# Nanobody design against ribosomal RNA small subunit methyltransferase D

The target was ribosomal RNA small subunit methyltransferase D from Gammaproteobacteria.

Target sequence: MAKKRLGKKTAAPGRLRIVGGRLRSRVLPVPAVEGLRPTPERVRETLFNWLAEVTEGSRCLDLCAGTGALGFEALSRGAAQVTFVENSRVASSALQKAADLLEASNVTIANADALQWLATAPASAFDIVFVDPPYAAGLVPDLCRLLDTRGWLADRALVYLEHDKRQAAPLLPENWLSLKDKNAGNVRYCLFAVQAAR

Starting nanobody, numbered sequentially along the chain: EVQLVESGGGTVQPGGSLRLSCEVSGTVFRYLLYGWDRQAPGKQRELVATILFEASGAYADSVKGRFAISRDKDKNTVYLEMNNLKPEDTAVYYCDVVYRPSPGSPYEISWGQGTQVTVSS

Predicted starting complex, target first:
Amino acid sequence: MAKKRLGKKTAAPGRLRIVGGRLRSRVLPVPAVEGLRPTPERVRETLFNWLAEVTEGSRCLDLCAGTGALGFEALSRGAAQVTFVENSRVASSALQKAADLLEASNVTIANADALQWLATAPASAFDIVFVDPPYAAGLVPDLCRLLDTRGWLADRALVYLEHDKRQAAPLLPENWLSLKDKNAGNVRYCLFAVQAAR
Amino acid sequence: EVQLVESGGGTVQPGGSLRLSCEVSGTVFRYLLYGWDRQAPGKQRELVATILFEASGAYADSVKGRFAISRDKDKNTVYLEMNNLKPEDTAVYYCDVVYRPSPGSPYEISWGQGTQVTVSS
């Protein structure tokens, strides 16, 4: 008689290792939050190789930050500022603790829903934006529309986007030009250059 | 301080080819992105192609497969190879560069004065 065992809902706390930059090999704790997992090191290596010449001095936004893997990697590689937006209070508190551990003064953390934050917060232009929302509910088109129309993107900003390859490609603004487009498993990873409205 | 000088424009028949060049000069901390915009009469300026250092180029849908952006790092020059030209490609073409003037500064964008491309039979 095979019965599925009810296990603990909390996984053991995970770890996030920074792959490159001045904080390379630093390890940050990841709280046990359901579904909270860092972007794999291999994906981060690929992305930041694409961004190798532009990350230093940039203003970065880690939208739907989660563990902050992308934002902390950008910080390590010389971003001038990193803003994290994270809906979960537990994950948001963990982001703050990680920033404190790294003694990072150039970090801002908003515990907020990404759509509401983009719609209502005072806009500030970013040079690099990471868009990695949960796959559910097709959030990508609305997030990208708000980014594009509400003053969140500097002219020629770079937007990194993940989405489920098995679903229809999200509707994106026409002024976003695809620089990189790669698949790994069921996930599509894209980098765009944006012509912002003047 | 940053100067961009475009060349290579002209008049060509439909289906023809042109190669635009843009020489970029000026002392800056770092050049980041190079691109080509165009503005047709009565239309808004649009980003047509851009290239990230050591990456592949990106293109507007209207020119994909026909245009190719490239860069000569030694001469700090960016090129736009335009093939299978169509009347709707008629525009003034501007090169642009995204750069950081000094360490830690915000990036800036500069554009050239433009070069005319006319596609007519």

All structures and binding outcomes here were computed predictions, not laboratory measurements.

## Trial 1: L52T and F53Q

With L52T and F53Q in CDR2, the binder was predicted to bind far less readily. Binder Leu52 had lightly touched a nonpolar patch of target Trp50, Val54, Leu158, Leu179 and Leu191, while binder Phe53 lay against target Glu53. With both made polar, the complex could not be modeled reliably, so no new contacts could be read. The starting design remained the parent, the best design so far.

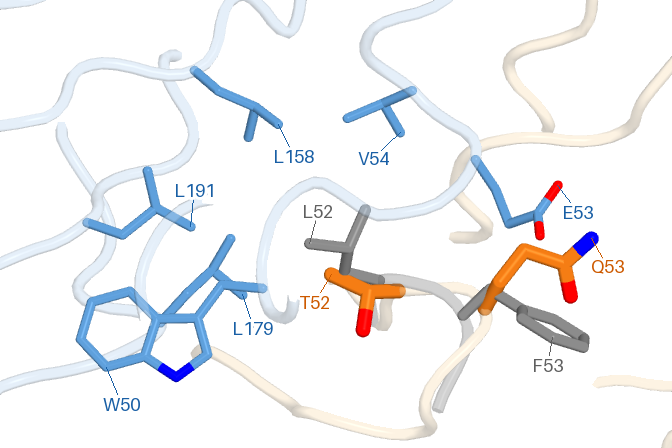
L52T and F53Q near target Trp50, Glu53, Val54 and Leu179, with old side chains gray, new ones orange and target residues blue. These views use one predicted model apiece and draw its polar contacts as dashes; the discussion ignores those that don't recur across predictions.

## Trial 2: L52T

When L52T was modeled alone, the complex was destabilized. Of the nonpolar patch, the shorter, polar threonine grazed only target Trp50 and Leu179. The setback was smaller than in trial 1, suggesting that F53Q had added to the harm there. The change was dropped.

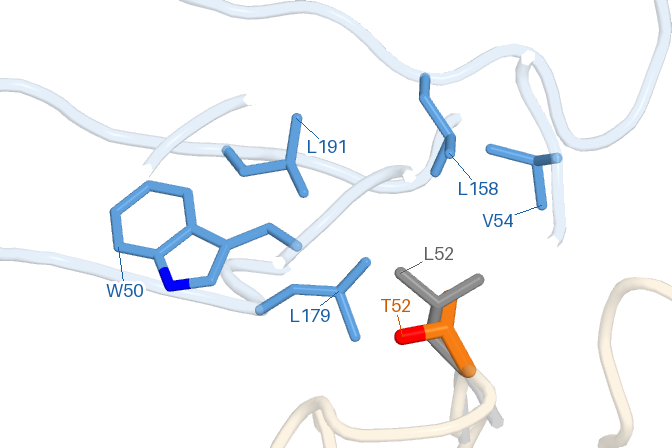
L52T beside target Trp50, Val54, Leu158, Leu179 and Leu191.

## Trial 3: Y107H

Y107H, in CDR3, was predicted to stabilize binding. Binder Tyr107 had rested on target Asp127 and hydrogen-bonded to the backbone of target Asp155. Histidine instead bonded to the backbone of target Val54 and Glu56 and nestled against target Val54, Gly57, Ser58 and Asp127. Binder Arg100 also settled against target Glu56. The smaller ring, with its hydrogen-bonding nitrogens, probably fitted this loop better. This variant became the parent.

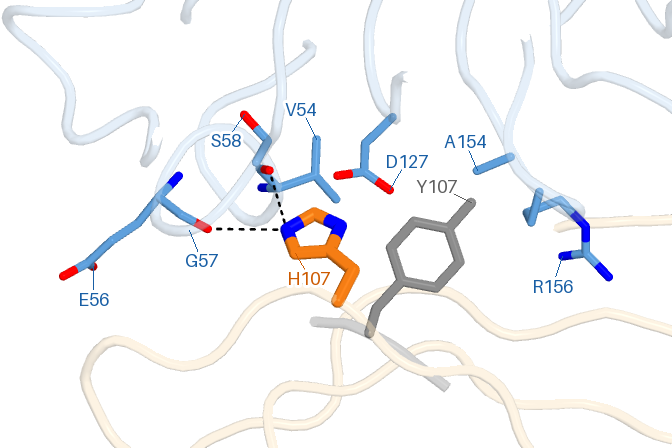
Y107H among target Val54, Glu56, Gly57, Ser58 and Asp127.

## Trial 4: L32I and L33V

Relative to the parent, L32I and L33V in CDR1 weakened the predicted association. Binder Ile32 sat more firmly against target Val54 than leucine had. Binder Val33, however, gave up the leucine's contact with target Arg156 and only brushed target Val54. Binder Arg45 also lost its hydrogen bond to the backbone of target Gln195. Neither change could be blamed alone, and both were discarded.

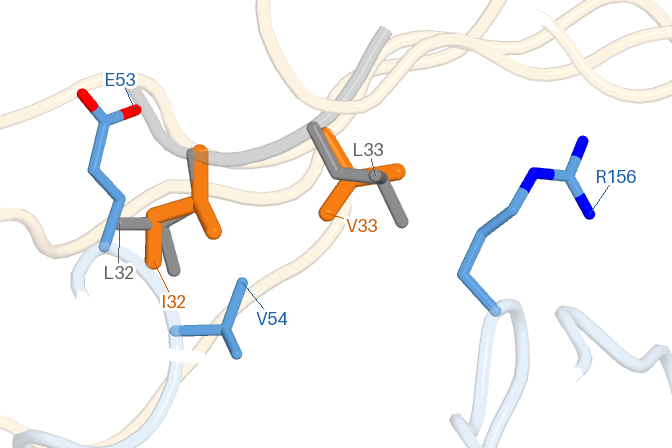
L32I and L33V near target Glu53, Val54 and Arg156.

## Trial 5: L52V

Carrying L52V, the binder was expected to bind less readily. In this parent, binder Leu52 rested on target Leu179, whereas valine only skimmed that residue and target Trp50. Binder Arg100 also lost its close fit against target Glu56. Valine is nonpolar yet fell short as threonine had, which pointed to insufficient reach in both. Leucine stayed.

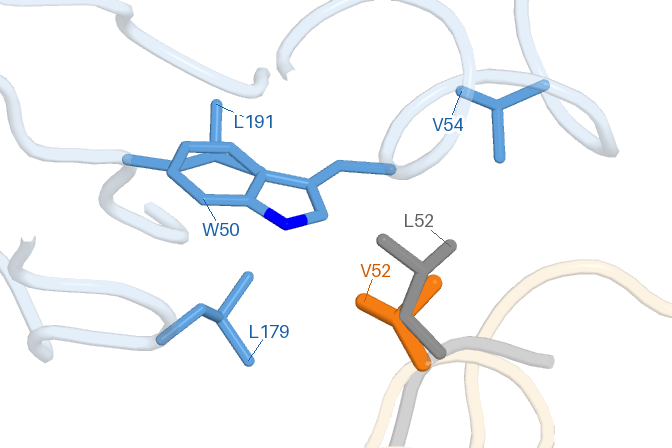
L52V facing target Trp50, Val54, Leu179 and Leu191.

## Trial 6: L33I

Modeling L33I gave a more stable complex. The side chain switched from target Arg156 to target Val54, a natural nonpolar partner that the longer isoleucine may have reached better than valine did. Binder Leu52 gained contact with target Leu158, and binder Trp111 with target Asp155. Binder Arg45 again lost its bond to target Gln195, so that loss alone was unlikely to explain trial 4. L33I joined Y107H in the parent.

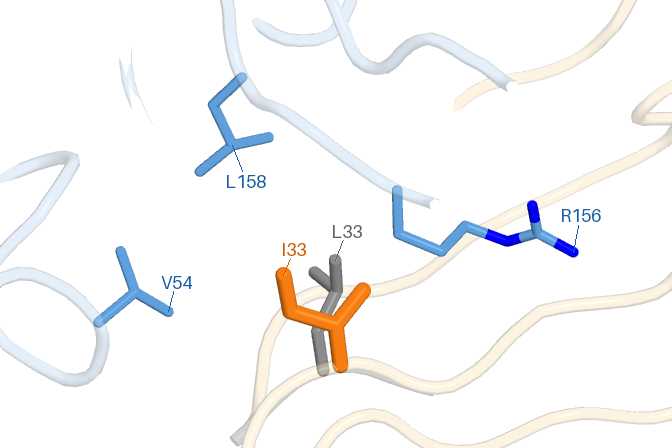
L33I near target Val54, Arg156 and Leu158.

## Trial 7: R30K

The computed verdict on R30K, in CDR1, was neutral for binding. Lysine formed the same salt bridge with target Glu53 as arginine, so either positive group seemed to serve. The parent kept Arg30.

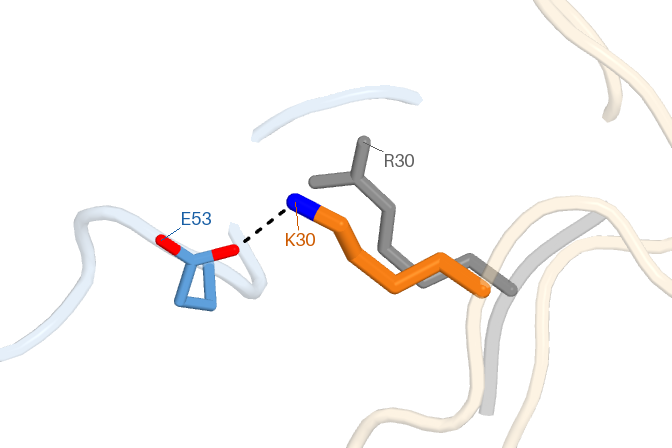
R30K beside target Glu53.

## Trial 8: Y59E

Compared with the parent, Y59E in CDR2 hardly altered the predicted association. Tyrosine and glutamate both had only a glancing contact with target Leu177, probably too little for their chemistry to matter. Binder Arg45 came to lie against target Arg198 without evident benefit. The change was not kept.

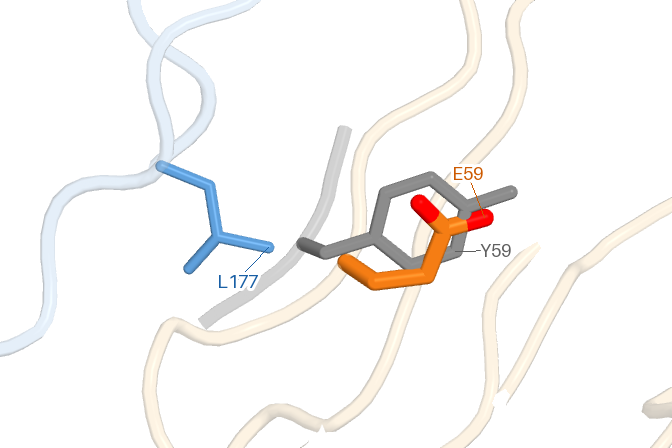
Y59E beside target Leu177.

## Trial 9: F53P and G57T

With F53P and G57T in CDR2, the binder was predicted to bind more readily. Binder Pro53 kept the phenylalanine's contact with target Glu53 and added target Val54. Binder Thr57 brushed target Ser178 and Leu179, where glycine had made no lasting contact.

Nearby, binder Glu54 settled against target Trp50 and formed a salt bridge with target Lys180. Binder Leu32 came to rest on target Glu53, while binder Arg30 lost its salt bridge to that residue. Both changes restrict backbone freedom and may have held the loop in a better shape, though neither was tested alone. Both entered the parent.

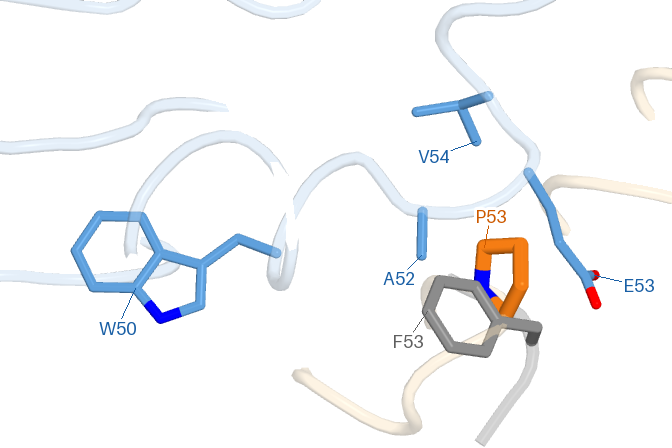
F53P near target Trp50, Ala52, Glu53 and Val54.

## Trial 10: I109L

When I109L was modeled in CDR3, the complex was essentially unaffected. Both isomers lay against target Asp155, suggesting that branching mattered little here. Binder Arg45 regained its bond to the backbone of target Gln195, while binder Trp111 left target Asp155. Ile109 was retained.

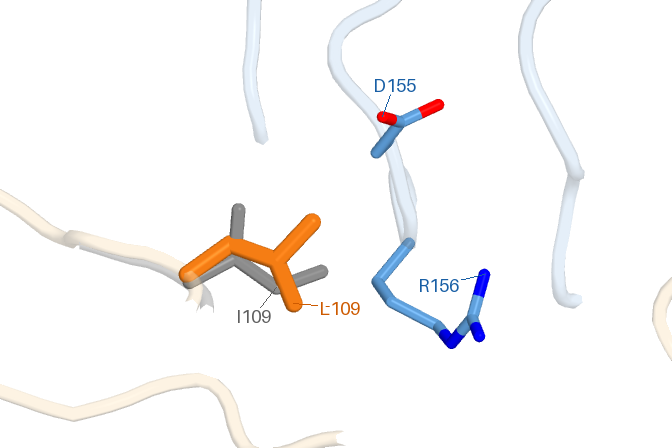
I109L beside target Asp155 and Arg156.

## Trial 11: S56E and D96H

Together, S56E in CDR2 and D96H in CDR3 were predicted to destabilize binding. Binder Ser56 had hydrogen-bonded to target Lys180; glutamate lay against that lysine and target Trp50 without forming a salt bridge. Binder Glu54 lost its hold on both, perhaps crowded out by the new acid. Binder His96 hydrogen-bonded to and leaned on target Arg156, but lacked the aspartate's salt bridge.

Lost charge pairing at either site could have outweighed the gains elsewhere, such as binder Trp111 meeting target Arg156. The pair was dropped.

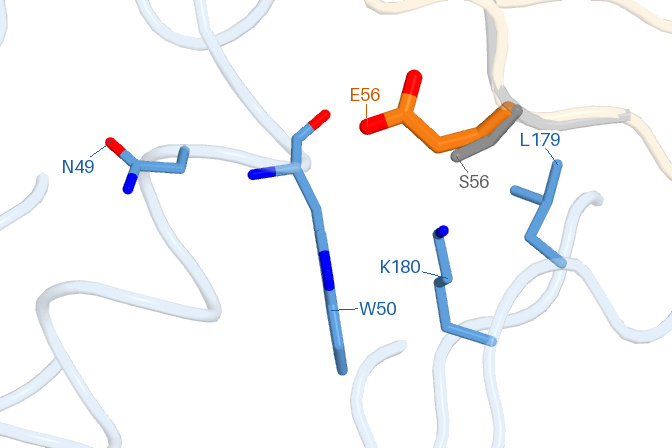
S56E near target Asn49, Trp50, Leu179 and Lys180.

## Trial 12: E54Q

Against the parent, E54Q in CDR2 left the predicted association about the same. Glutamine gave up the contact with target Trp50 and the salt bridge to target Lys180, resting on target Ala52 instead. That bridge therefore seemed dispensable, and its loss alone was an unlikely cause of the result in trial 11. The parent kept Glu54.

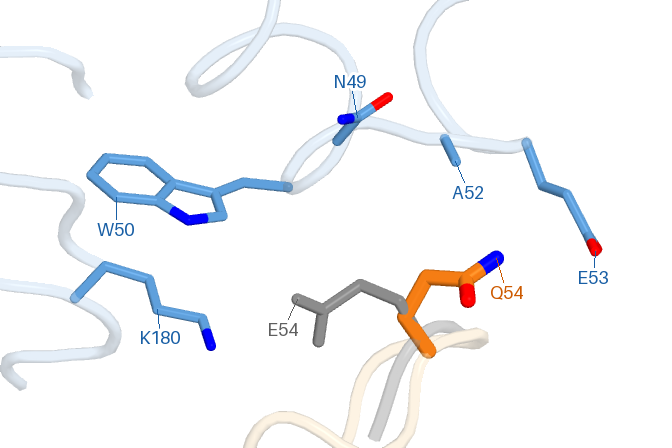
E54Q near target Trp50, Ala52 and Lys180.

## Trial 13: R30K

Given R30K on the newer parent, the binder was expected to bind as before. Arginine and lysine now only grazed target Glu53, leaving little to distinguish them. Arg30 stayed.

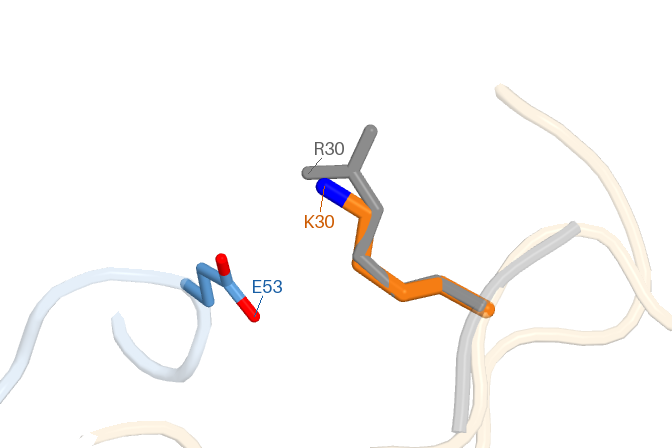
R30K near target Glu53.

## Trial 14: P106G

With P106G modeled in CDR3, the complex was about as stable as before. Both residues made only faint contact with target Gly57, and the proline's rigidity was apparently not needed here. The change was not adopted.

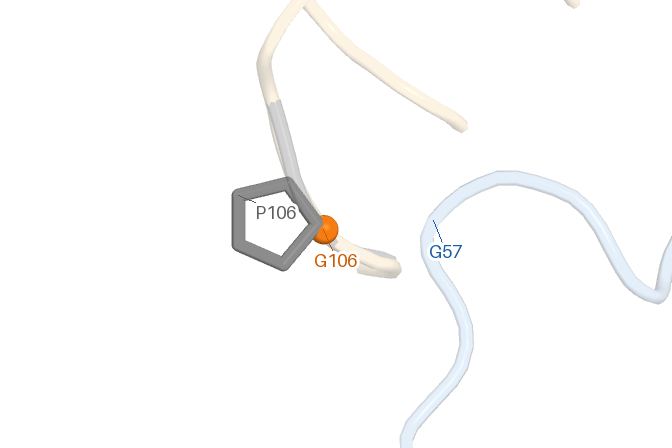
P106G beside target Gly57.

## Trial 15: A58G

A58G, in CDR2, was computed to be neutral for binding. Alanine had sat against target Leu177 and Leu179, whereas glycine only skimmed the strand from Leu177 to Leu179. Binder Leu47 also lost contact with target Ala193. The contacts did not explain why these losses cost so little. Ala58 was retained.

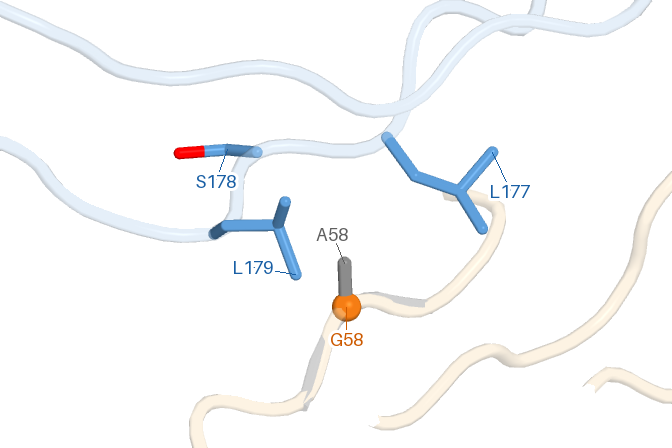
A58G along target Leu177, Ser178 and Leu179.

## Trial 16: L52M

Relative to the parent, L52M made little difference to the predicted association. Methionine kept the leucine's contacts with target Leu158 and Leu179 and also reached target Val54, consistent with a need for a long nonpolar side chain. Losses elsewhere may have offset that gain, including the hydrogen bond from binder Ser56 to target Lys180. Binder Arg45 also approached the like-charged target Arg198. Leu52 stayed.

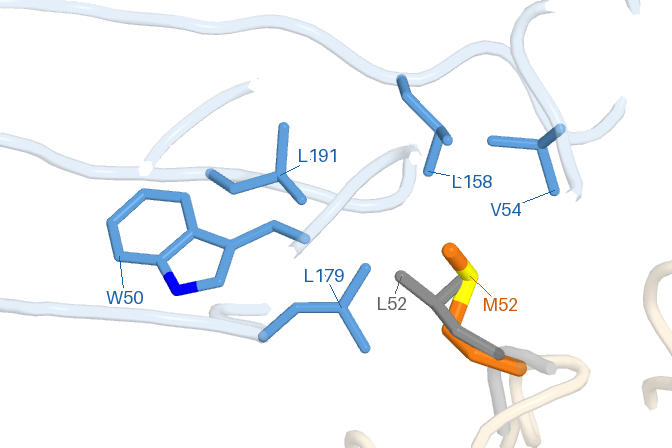
L52M facing target Trp50, Val54, Leu158, Leu179 and Leu191.

## The final design

The best design came from trial 9 and carried L33I, F53P, G57T and Y107H. It was predicted to bind far better than the starting nanobody, with a confidently modeled interface.

Final sequence: EVQLVESGGGTVQPGGSLRLSCEVSGTVFRYLIYGWDRQAPGKQRELVATILPEASTAYADSVKGRFAISRDKDKNTVYLEMNNLKPEDTAVYYCDVVYRPSPGSPHEISWGQGTQVTVSS

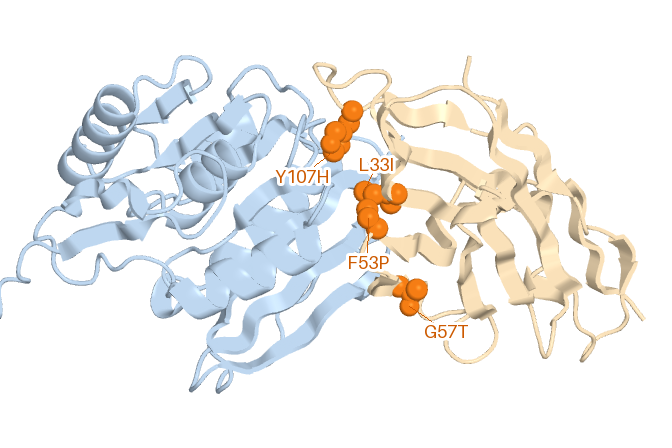
The final complex, with the target pale blue, the binder pale orange and side chains that differ from the start shown as orange spheres.

## What the predictions favor

The predictions favored covering the nonpolar surface around target Val54, Leu158 and Leu179. This called for leucine or methionine at binder position 52 and isoleucine at 33. Binder Pro53 and Thr57 were favored as a pair. At binder position 107, histidine was preferred to tyrosine, probably for its fit and backbone hydrogen bonds along the target loop from Val54 to Gly57.

Acidic binder residues Asp37 and Asp96 paired with target Arg156, and binder Arg100 with target Glu56. Framework Leu47 lay across target Arg156, Leu177, Ala193 and Val194. None of these was changed alone, so their importance rested mainly on modeled contacts. Binder positions 30, 54, 58, 59, 106 and 109 tolerated the substitutions tried.

The predictions argued against short side chains at binder position 52, whether polar or not, especially threonine combined with Gln53. They also disfavored L32I with L33V, and S56E with D96H, which sacrificed a salt bridge to target Arg156.